# Swapping side chains on a minibinder for a YopX domain

The surface covered by this binder was made mostly of loops and short helices, with acidic side chains scattered among nonpolar ones. It belonged to a YopX protein domain-containing protein, of which the sequence below may be a single domain.

Target sequence: MSEMYGWIITKDVLFEKGDHREWETDETGTMGGHNTTFTKEDILKGVTFQMYDDDMNLYYEGKIIGDYDGFEPLDDFGMPNAGCTSIWYDGKRL

Starting minibinder, 89 residues: MRERREYNLTPRQERILKAVRRFFRKYRGRFTPEVREAIREIFRSIVASYREGKPPFGGANLRRLLEVLEREQGDLYPIFVEYLRPALQ

Each design made one or two swaps in the parent sequence, meaning the best design up to that point. All structures and binding outcomes here came from computational prediction, and none was measured.

## R30H

Swapping loop residue R30 for histidine left predicted binding essentially unchanged, and the parent sequence was kept. The arginine had rested against target D19. Histidine hydrogen bonded to that residue's backbone and leaned on target R21, apparently an even trade.

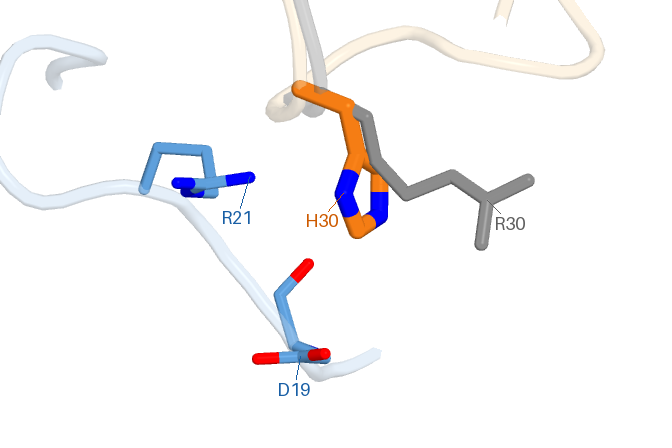
R30H beside target D19 and R21, with the old side chain in gray, the new one in orange and target residues in blue. Throughout, dashed lines are the polar contacts of just the one model drawn; the description keeps to bonds found in a majority of the models.

## R5P and F43Y

Together, R5P and F43Y were predicted to impair binding, and neither was kept. In the binder's N-terminal loop, proline gave up arginine's contact with target F71 and salt bridge to D75, although binder R4 took these over. In helix 2, tyrosine spanned target M79 through G83, slightly more than phenylalanine had. The cost may have come from the altered loop or from burying a hydroxyl.

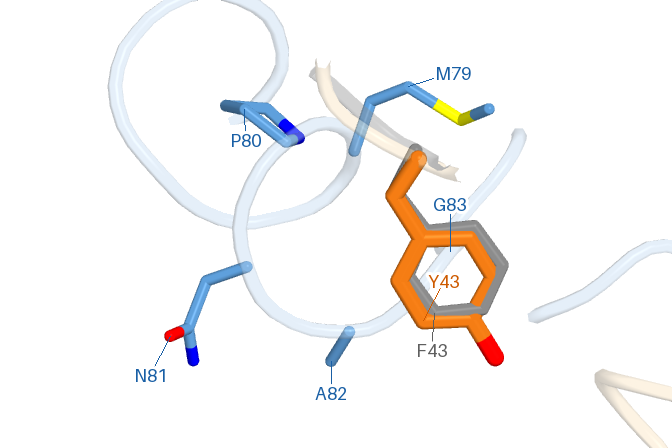
F43Y against the target stretch from M79 to G83.

## R2Y and R40S

Predicted affinity fell with R2Y and R40S, so the parent sequence stayed. Binder position 2 lost its contact with target F71. In helix 2, R40 had formed a salt bridge with target E27 and a hydrogen bond with N81, whereas serine only grazed P80 and N81. Serine was probably too short, though either swap could have been responsible.

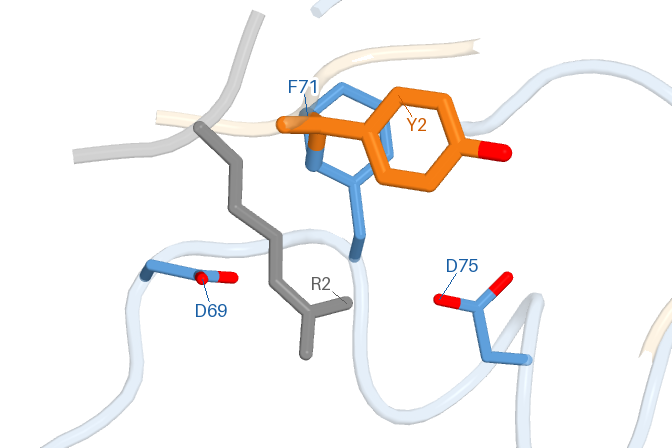
R2Y with target D69, F71 and D75.

## G29P

G29P, in the loop between helices 1 and 2, was predicted to be damaging and was dropped. Glycine's backbone had hydrogen bonded to that of target R21, while proline lay against target E24. Binder R28 also lost its bond to target T25, and binder R36 and R40 their salt bridges to E27. Proline, rigid and lacking an amide hydrogen, likely reshaped the loop.

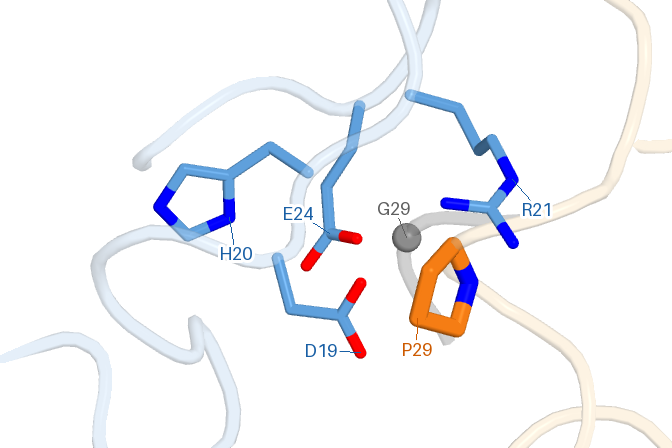
G29P among target D19, H20, R21 and E24.

## R44K

The helix 2 swap R44K was predicted to be tolerated, without a gain that would displace the parent sequence. Lysine lay against target P80 just as arginine had, suggesting that the hydrocarbon stem of either side chain could serve.

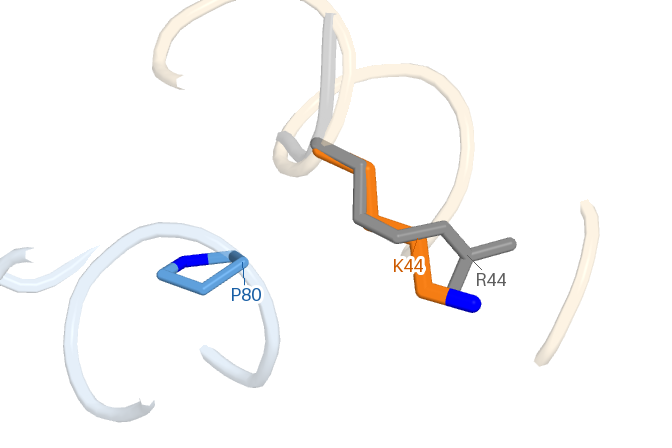
R44K next to target P80.

## L17F and G74P

With L17F and G74P, predicted binding was stronger, and this design became the parent sequence. Leucine in helix 1 had made no lasting contact, but phenylalanine reached target M79, G83 and T85. Binder loop position 74 had no stable target partner before or after. The ring's new packing plausibly outweighed the lost links from binder K18 to target D55 and binder R28 to target T25, although the proline may also have contributed.

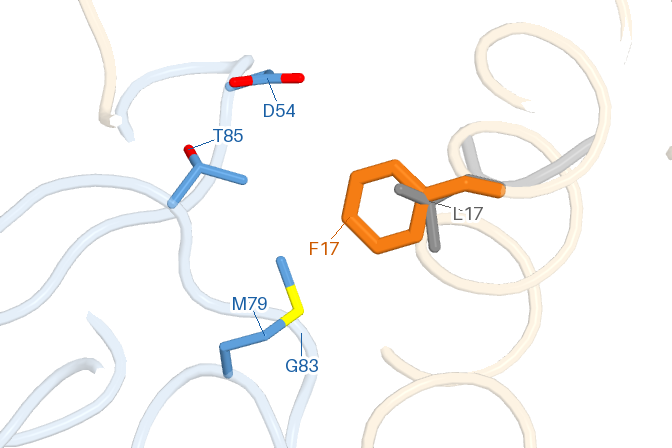
L17F with target D54, M79, G83 and T85.

## F17E

F17E was predicted to diminish binding sharply and was discarded. Where the ring had covered target M79, G83 and T85, the glutamate design could not be placed reliably on the target at all. A carboxylate was probably a poor match for an uncharged patch bordered by acidic residues.

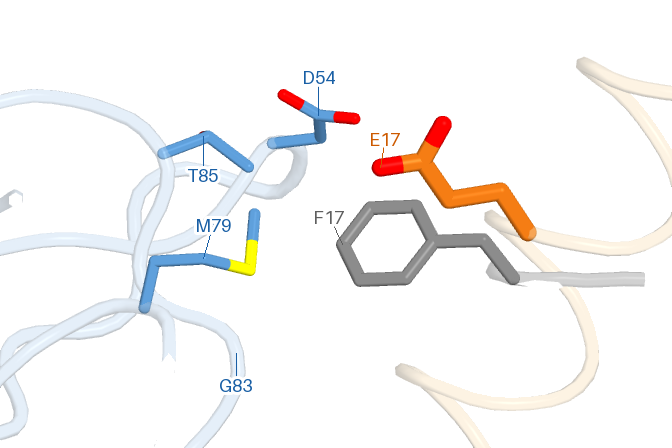
F17E laid onto the parent's pose, with target D54, M79, G83 and T85.

## R5Q and R25P

Predicted binding was far weaker with R5Q and R25P, and both were dropped. Binder R5 had engaged target F71, L74, D75 and the T85 backbone, none of which glutamine held. In helix 1, proline kept R25's contact with target Y59 but lost L14 and the hydrogen bond to N57. It may also have distorted the helix, though the swaps' effects could not be separated.

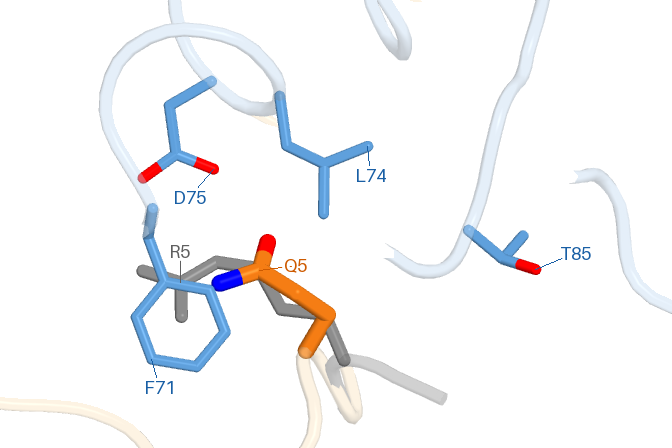
R5Q with target F71, L74, D75 and T85.

## R2Y and F31W

Pairing R2Y with F31W made little difference to predicted affinity, and the parent sequence stood. Binder R2 had no regular partner by now, whereas tyrosine met target M56, S86 and W88, and binder E3 gained a backbone hydrogen bond to target I87. At loop position 31, either ring only brushed target W23. The extra contacts brought no evident benefit.

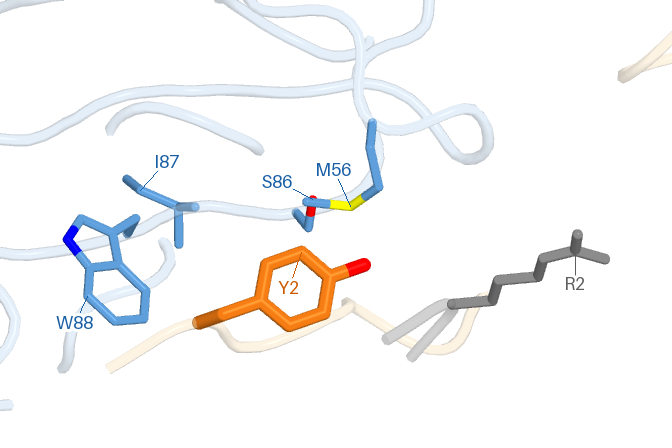
R2Y with target M56, S86, I87 and W88, the old binder laid onto the new pose.

## F43S

F43S was predicted to be severely damaging and was not kept. From helix 2, phenylalanine had covered target M79, P80, A82 and G83; with serine, no dependable bound arrangement emerged. A small polar side chain presumably could not replace the ring on this nonpolar surface.

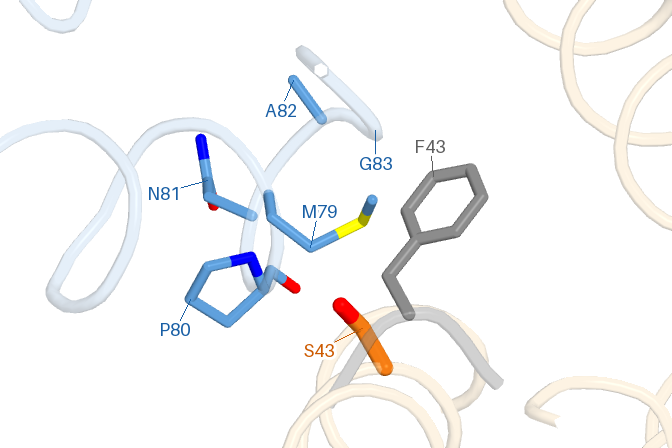
F43S laid onto the parent's pose, beside target M79 through G83.

## R28M and R40A

Predicted affinity fell steeply with R28M and R40A, leaving the parent sequence in place. Binder loop residue R28 had formed salt bridges with target D12 and E24 while resting on L14, and binder R40 had hydrogen bonded to target N81. The new design's position on the target was uncertain. Neither replacement could supply those polar interactions, so either or both may have mattered.

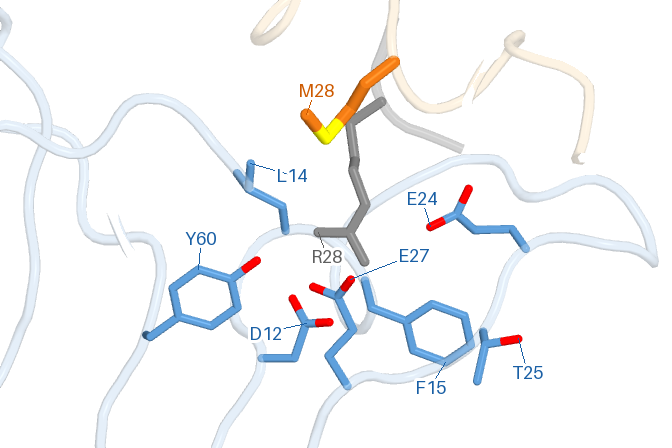
R28M laid onto the parent's pose, near target D12, L14, F15 and E24.

## R21D

Reversing a helix 1 charge with R21D was predicted to impair binding, so the arginine stayed. Binder R21 had formed salt bridges with target D53 and D55. Aspartate still touched target G83 but put a negative charge beside D53, probably turning attraction into repulsion.

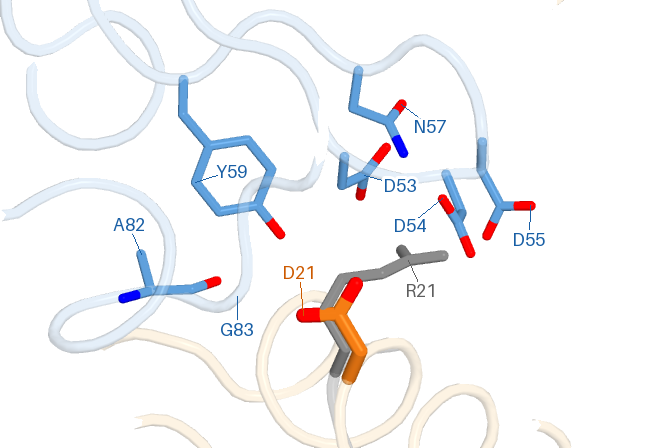
Binder swap R21D facing target D53, D54, D55 and G83.

## R22V

Predicted binding was weaker with R22V, also in helix 1, and the swap was dropped. Arginine's salt bridge to target D55 gave way to a glancing contact. Other contacts shifted, including a new salt bridge from binder R25 to target D53, but these apparently did not make up for the missing charge.

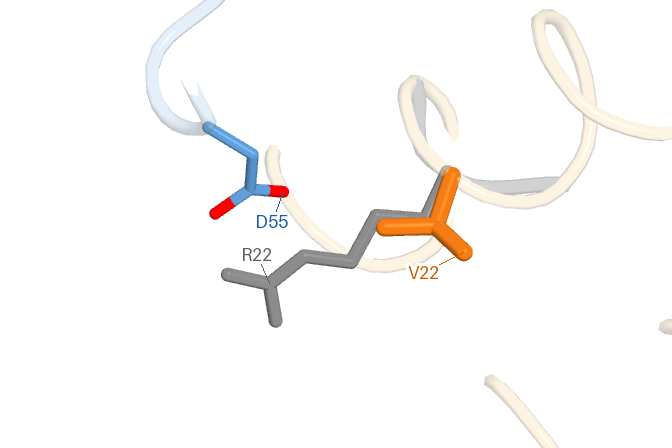
R22V next to target D55.

## T32S and P33R

T32S and P33R, where the binder's loop entered helix 2, were predicted to be tolerated but neutral, and were not carried forward. Both original residues had rested on target W23. Arginine kept that contact, while serine only skimmed target W23 and R21. Gains elsewhere, such as binder R36 meeting W23, may have offset the looser fit.

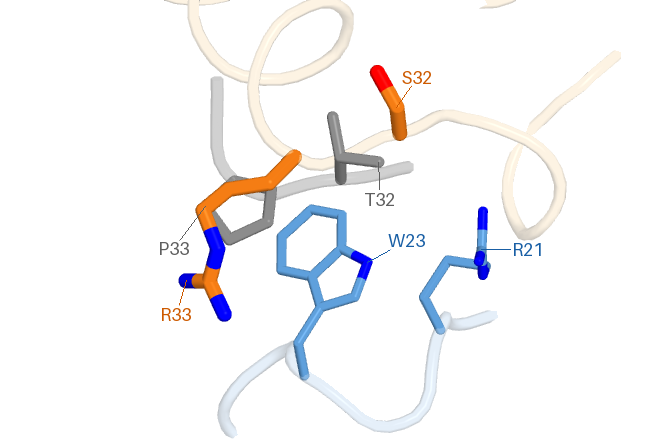
T32S and P33R with target R21 and W23.

## Y7W

Y7W was predicted to boost binding and entered the parent sequence. In the N-terminal loop, tyrosine had touched target M79. Tryptophan kept that contact, reached L74 and hydrogen bonded to the target's T85 backbone. Its larger ring and NH donor seemed to suit a nonpolar patch edged by exposed backbone, although the contacts of binder R4, R5 and K18 shifted too.

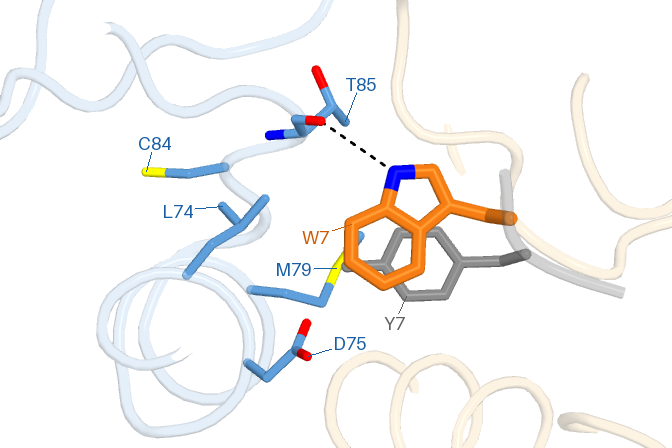
Y7W with target L74, M79 and T85.

## F17M and R28E

The combination of F17M and R28E was predicted to impair binding greatly and was discarded. No trustworthy complex emerged to show new contacts. Methionine removed the ring that had lain on target M79, G83 and T85, while glutamate reversed the charge that had paired with target D12 and E24. Repulsion was a likely factor, but lost packing could have shared the blame.

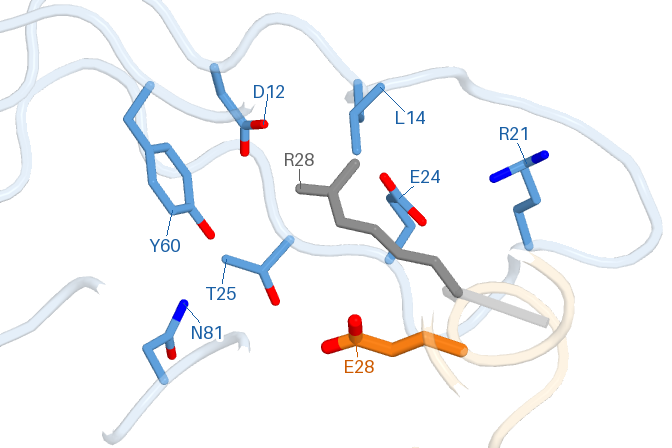
R28E laid onto the parent's pose, near target D12, L14 and E24.

## R2F and R40Q

Predicted affinity rose with R2F and R40Q, and both joined the parent sequence. Binder position 2 traded a faint contact with target R93 for one with L94. Glutamine preserved R40's hydrogen bonds to target N81, including its backbone. These contacts did not explain the gain, though binder R4 no longer sat near target R93, which may have eased repulsion.

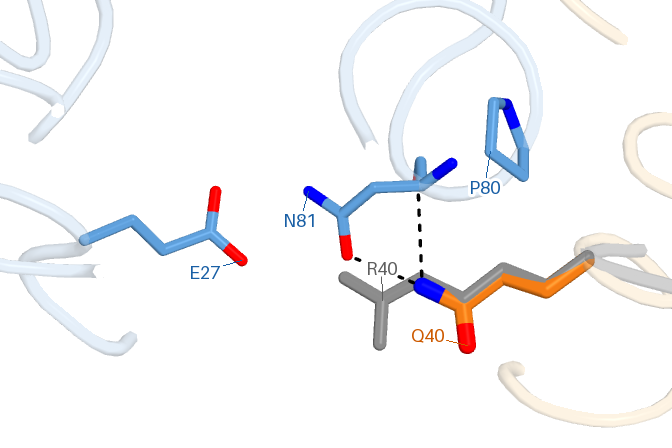
R40Q with target E27, P80 and N81.

## R36N and I46T

R36N and I46T, both in helix 2, were predicted to diminish binding and were not kept. Asparagine lost arginine's salt bridge to target E27. Threonine still touched target M79, but offered a more polar surface than isoleucine. Either change could account for the decline.

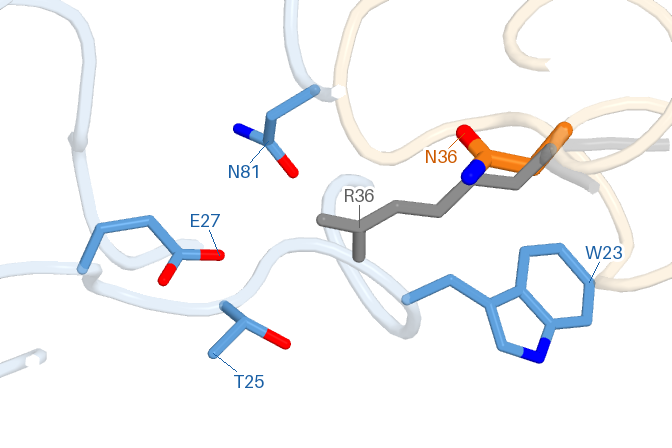
R36N with target W23, T25, E27 and N81.

## The resulting sequence

The best design overall carried R2F, Y7W, L17F, R40Q and G74P. Its predicted binding was far stronger than that of the starting minibinder, and its interface was modelled with confidence.

Final sequence: MFERREWNLTPRQERIFKAVRRFFRKYRGRFTPEVREAIQEIFRSIVASYREGKPPFGGANLRRLLEVLEREQPDLYPIFVEYLRPALQ

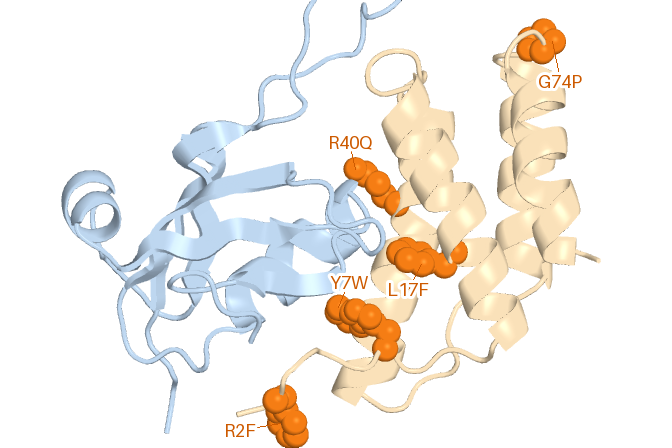
The whole final complex, with the target in pale blue, the binder in pale orange and side chains that differ from the start as orange spheres.

## What this target wants from a binder

The predictions favored aromatic side chains around target M79: tryptophan at binder position 7 and phenylalanine at 17 and 43, with nonpolar I46 and V47 alongside. For the target's acidic loops they favored positive charge, with binder R21 and R22 facing D53 through D55. Binder R28, by target D12 and E24, fitted that pattern, as did R36 by target E27 and R5 by target D75, although these three were changed only in paired swaps. At position 40, arginine or glutamine was long enough to hydrogen bond with target N81, and at 29 glycine was preferred to proline.

Binder positions 2, 30 through 33 and 44 appeared more forgiving. The predictions argued against acidic residues at 17, 21 and probably 28, against a small polar residue at 43, and against removing the charge at 22. They also suggested caution with proline, since every design that introduced one at a contacting position had weaker predicted binding.